# Substitutions in a minibinder against a CFEM domain-containing protein

The target was a CFEM domain-containing protein from Dothideomycetes.

Target sequence: MKSFAILAVVGVALAQDAGSLPQCGQTCVNNMIAIAQSSFGCSSGDVACYCSNQDFGYGVRDCAREACGSDAVAAQVISYGATYCAGE

Starting minibinder: QSPALIFLKYLYRLLEKKGMYKEAEEVQQLIEYLERNPEQLEVKGMSSEAQMHYMKFKIIYRRLQ

All structures and outcomes here came from computation, and none was measured in the lab.

## 1. S48A

Binder S48, in helix 3, hydrogen-bonded to target N31 through both its backbone and its side chain. With S48A, the modelled complex seemed more tightly bound, and this mutant became the working design.

Alanine kept the backbone bond but had no hydroxyl to offer. A hydroxyl must give up water to bond across an interface, so the serine may have been gaining little from that contact.

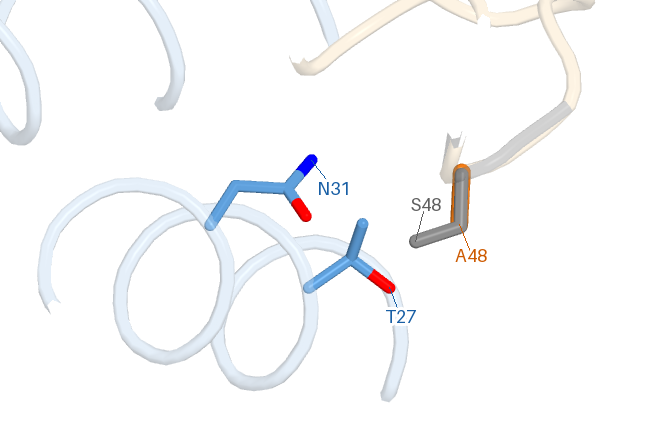
Close-up of S48A, with the old side chain in gray, the new one in orange, and target T27 and N31 in blue. Throughout, dashed lines are the polar contacts of just the one model drawn; only those that persist from model to model count as bonds in the text.

## 2. M52Y

One turn along helix 3, binder M52 lay against target N31 and I35. The prediction was that M52Y strengthened binding, so it was carried forward.

Tyrosine kept those contacts, reached target A34 and hydrogen-bonded to target S38. Its broad, rigid ring probably covered this stretch of target helix better than the flexible methionine, though this mutant alone could not separate the ring's contribution from the hydroxyl's.

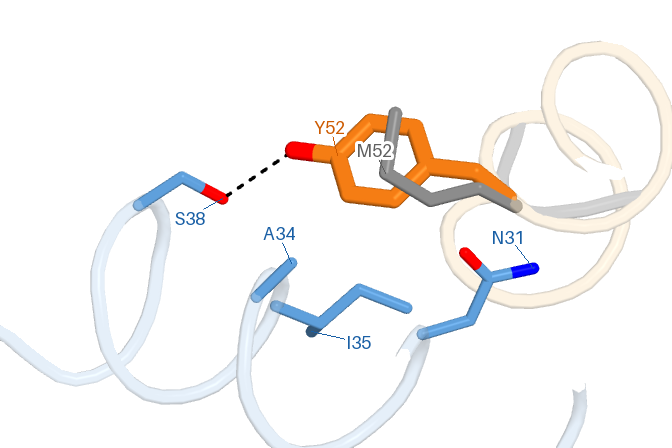
M52Y beside target N31, A34, I35 and S38.

## 3. Y52E

Binder Y52, which covered target N31, A34 and I35 and bonded to S38, was next changed to glutamate. In predicted binding, the advantage went to the working design, and tyrosine stayed.

Glutamate still touched target N31 and I35 but lost A34 and S38. The likely costs were the missing ring and a charge placed beside nonpolar I35, with no salt bridge in return.

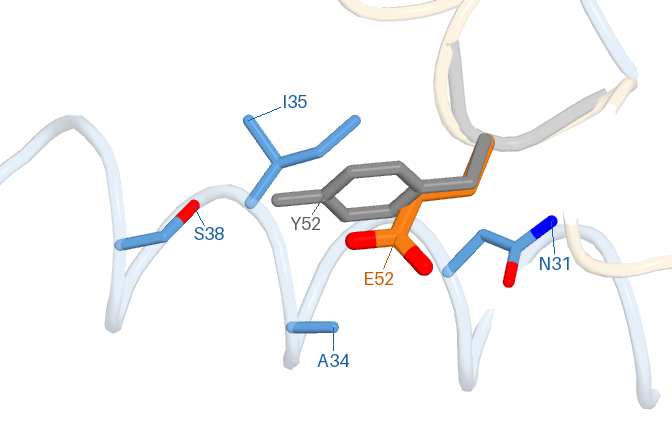
Y52E shown with target N31, A34, I35 and S38.

## 4. V43L

V43, in a binder loop, rested against target E66 and A67. When introduced into this binder, V43L was predicted to impair binding, and it was dropped.

Leucine touched the same residues, so the contacts did not explain the loss. Possibly the shorter valine, which branches close to the backbone, fitted the space or supported the loop's shape better.

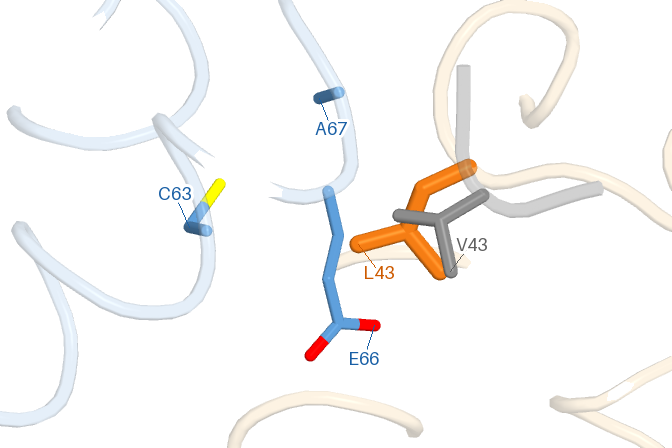
V43L near target C63, E66 and A67.

## 5. M55F

Binder M55, in helix 3, sat among target C28, N31, M32 and C63. With M55F, the complex was computed to be more tightly bound, and the substitution joined S48A and M52Y in the working design.

Phenylalanine kept target C63 but traded its other partners for D62 and E66. Farther along the helix, binder I59 and R63 both gained contact with target F40. This suggested that the ring settled the helix into a different position, so part of the benefit may have arisen away from the substitution itself.

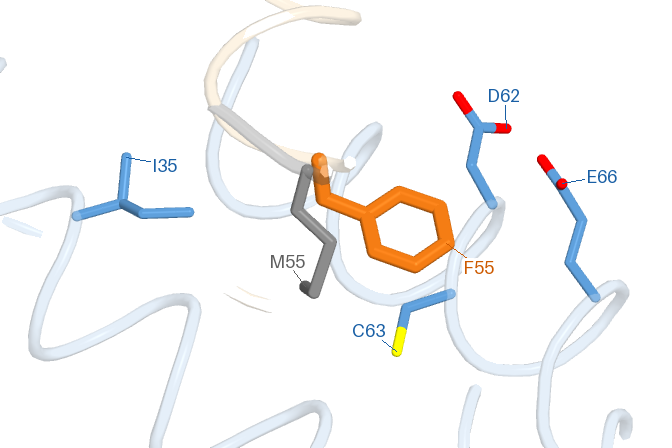
M55F with target I35, D62, C63 and E66, the old binder superimposed on the new pose.

## 6. V43N

Binder V43, the loop residue against target E66 and A67, was changed to asparagine. The prediction was that V43N weakened binding greatly, so valine was retained.

Asparagine made no lasting contact with the target. Although close to valine in size, it carries a polar amide, which probably favored water over the small patch offered by target A67 and the carbon chain of E66.

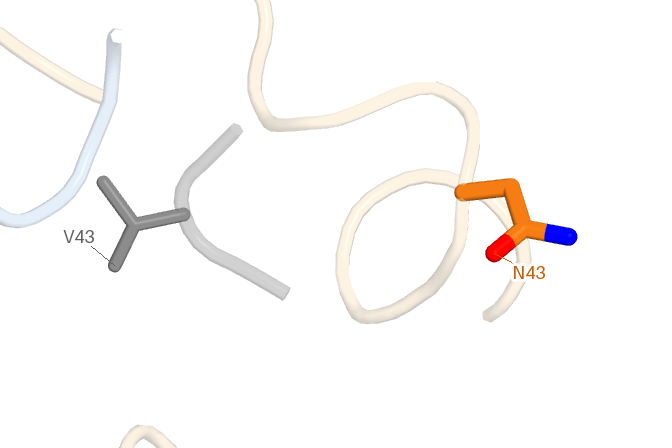
V43N with the old binder superimposed on the new pose and no target residue near enough to draw.

## 7. Y52F

Y52F removed the hydroxyl from binder Y52, which bonded to target S38 while its ring lay over N31, A34 and I35. Against the working design, predicted binding was roughly a tie, and tyrosine stayed.

Phenylalanine preserved the packing without the hydrogen bond. Taken with the methionine and glutamate results, this pointed to the aromatic ring as the useful part of the residue.

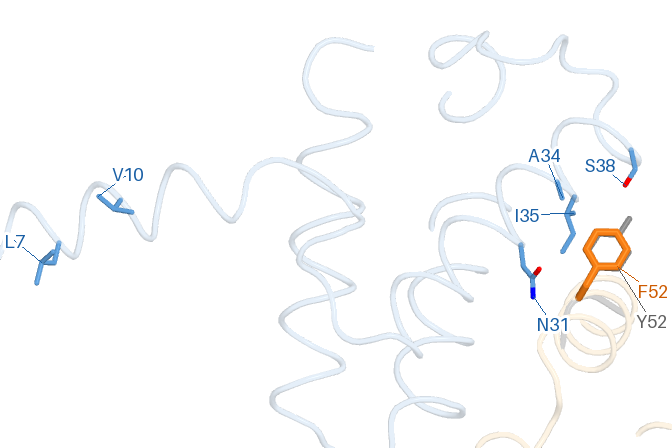
Y52F amid target L7, V10, N31, A34, I35 and S38.

## 8. E49M

Binder E49, in helix 3, had no stable partner on the target. When introduced, E49M had essentially no effect on predicted binding and was not kept.

Methionine found no partner either, so the added nonpolar surface apparently went unused. Binder I59 also lost its contact with target F40, which suggested that this particular contact mattered little by itself.

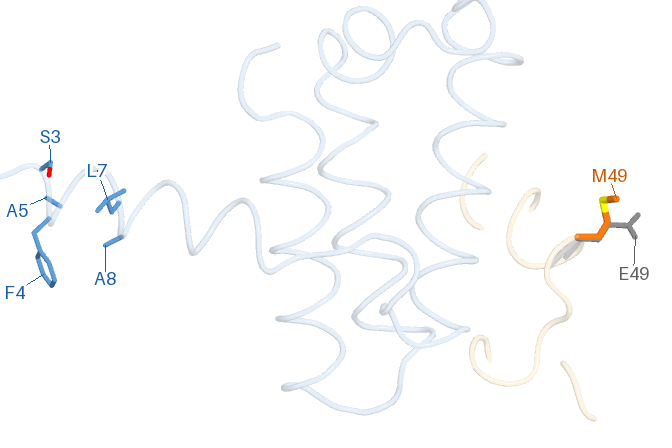
E49M with target S3, F4, A5, L7 and A8.

## 9. V43Y

V43Y put a large aromatic side chain where binder V43 met target E66 and A67. With it, the modelled complex seemed far more loosely bound, and the mutant was discarded.

Tyrosine still touched both residues, but neighboring binder K44 lost its hold on target A67. The ring may have displaced the loop. Since leucine and asparagine had also fared worse than valine, the site appeared to need something both compact and nonpolar.

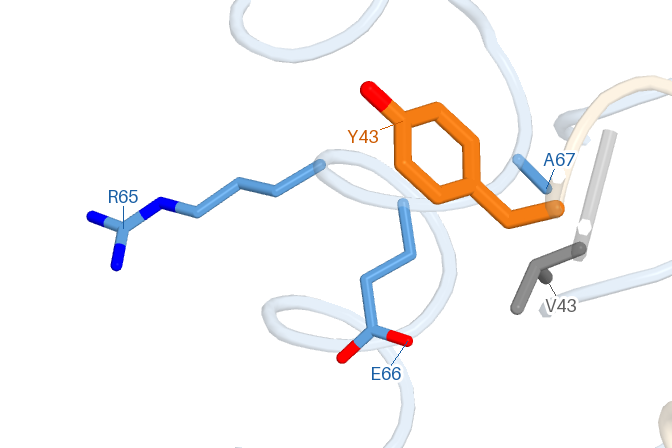
V43Y next to target R65, E66 and A67.

## 10. H53Y

Binder H53, in helix 3, did not consistently reach the target. The prediction was that H53Y left binding about unchanged, and histidine remained.

Tyrosine picked up a contact with target I6, near the N-terminus and outside the main binding patch. That contact was perhaps too peripheral to add much.

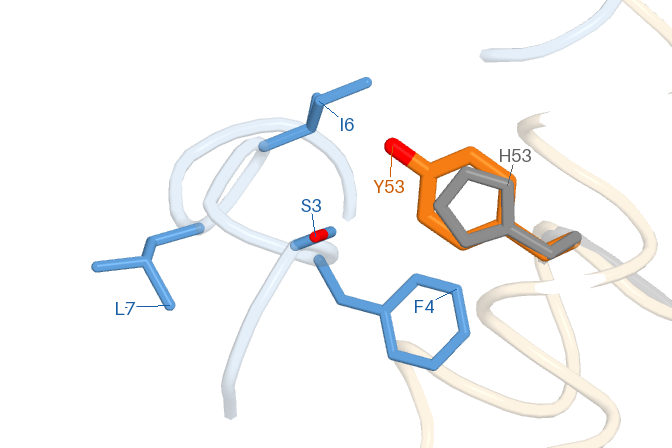
H53Y alongside target S3, F4, I6 and L7.

## 11. Q29E

Binder Q29 sat in helix 2 without a persistent target contact. Comparing Q29E with the working design gave a near tie in computed binding, so it was not carried forward.

Glutamate did not engage the target either. It has much the same shape as glutamine, and its new charge presumably had nothing on the target close enough to matter.

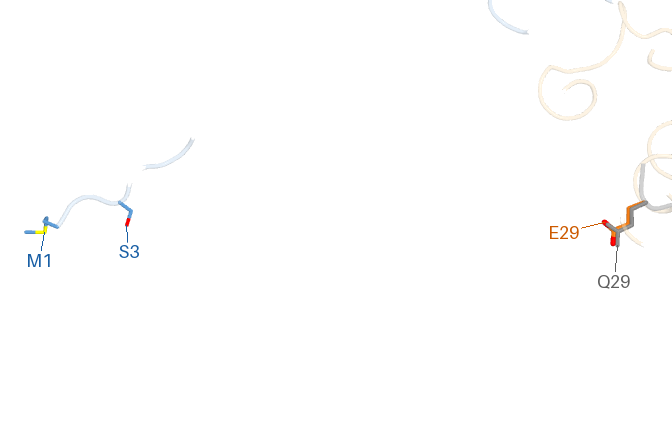
Q29E with target M1 and S3.

## 12. L30K

Binder L30, also in helix 2, likewise had no regular contact with the target. When introduced, L30K impaired predicted binding, and leucine was kept.

Lysine made no lasting contact, so the interface offered no direct explanation. One possibility was that leucine helped hold the binder's own helices together, a job that suits a charged side chain poorly.

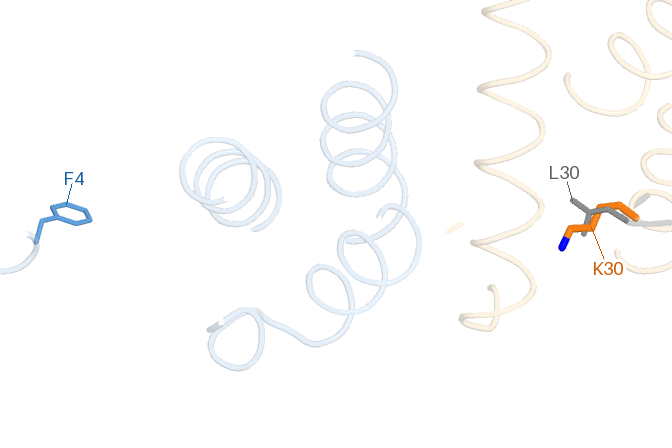
L30K shown with target F4.

## 13. A48T

Binder A48 held target N31 through a backbone hydrogen bond. With A48T, the modelled complex seemed about as tightly bound, and alanine stayed.

Threonine kept that bond and added packing against target T27, for no net gain. Alanine and threonine both carry a methyl group that serine lacks, so a little nonpolar surface may have suited this spot.

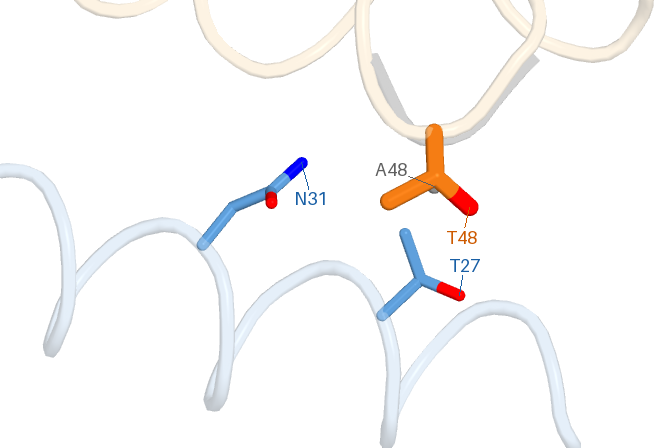
A48T beside target T27 and N31.

## 14. Y33T

Binder Y33, in helix 2, made no sustained contact with the target. The prediction was that Y33T left binding much as it was, and the working design did not change.

Threonine also stayed off the target. Losing so large a ring without a penalty suggested that it did little to support the binding surface.

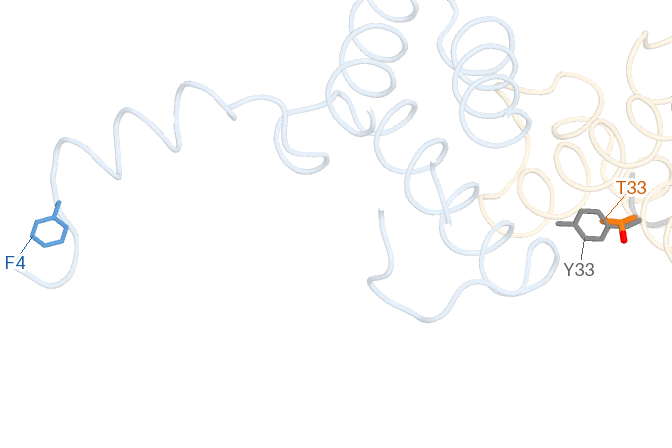
Y33T with target F4.

## 15. R63V

Near the end of helix 3, binder R63 leaned on target F40 and formed a salt bridge with target D55. Between R63V and the working design, predicted binding favored the working design by a wide margin, so arginine stayed.

Valine lost both interactions, and binder I59 shifted from target M32 to I35. Arginine probably suited the site because its long chain could lie against an aromatic ring while its charged tip reached a carboxylate. Valine had neither the reach nor the charge, and the mutant did not reveal which mattered more.

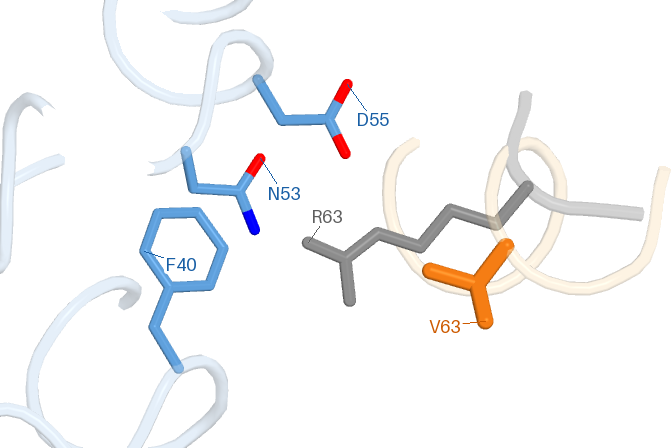
R63V near target F40, N53 and D55.

## 16. Y54F

Binder Y54, in helix 3, only grazed target E66. When introduced, Y54F had no appreciable effect on computed binding and was not adopted.

Phenylalanine brushed the same residue just as lightly, so the hydroxyl appeared to contribute little at this edge of the interface.

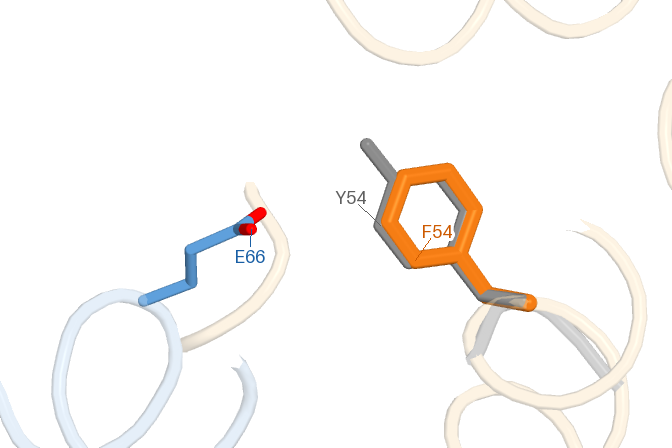
Y54F next to target E66.

## 17. E49V

Binder E49, still without a firm target contact in helix 3, was changed to valine. With E49V, the modelled complex seemed about as tightly bound as before, and glutamate remained.

Valine, like methionine, formed no lasting contact. The position seemed indifferent to whether it held a charge or a nonpolar group.

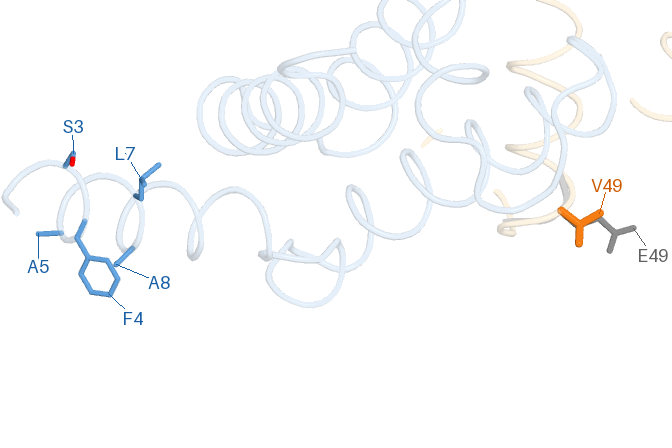
E49V with target S3, F4, A5, L7 and A8.

## The final design and what the target wanted

The best design overall carried S48A, M52Y and M55F. It was predicted to bind far better than the starting minibinder, and its interface was modelled with confidence.

Final sequence: QSPALIFLKYLYRLLEKKGMYKEAEEVQQLIEYLERNPEQLEVKGMSAEAQYHYFKFKIIYRRLQ

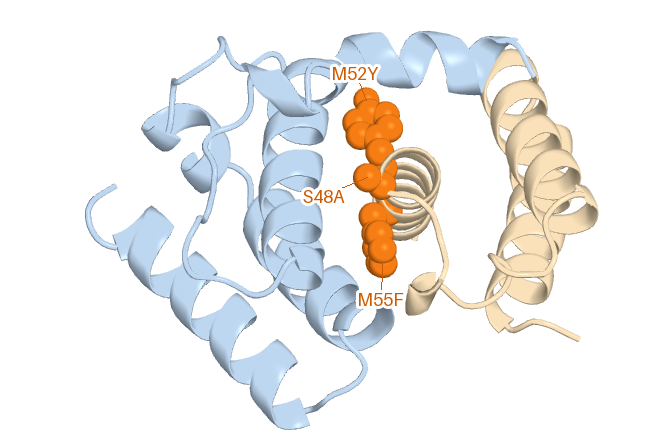
The whole final complex, with the target in pale blue, the binder in pale orange and the side chains changed from the start as orange spheres.

The predictions favored a binder that laid helix 3 across the target's helices, with aromatic rings at positions 52 and 55. Tyrosine or phenylalanine at 52 covered target N31, A34 and I35, while phenylalanine at 55 met target D62, C63 and E66. At binder position 48, where the backbone bonded to target N31, alanine was preferred to serine, and threonine did about as well as alanine.

They also favored keeping a compact, nonpolar valine at binder position 43, against target E66 and A67, and a long, positive arginine at 63, against target F40 and D55. Binder K58 formed a salt bridge with target E66, as did binder R62 with target D55 and D62, and binder K44, K56 and I59 added packing. None of those five was substituted, so their importance went untested.

The changes to avoid, by these predictions, were a larger or polar residue at binder position 43, glutamate at 52, valine at 63 and lysine at 30, even though that last position lay off the interface. The substitutions tried at binder positions 29, 33, 49, 53 and 54 were tolerated but brought no predicted gain.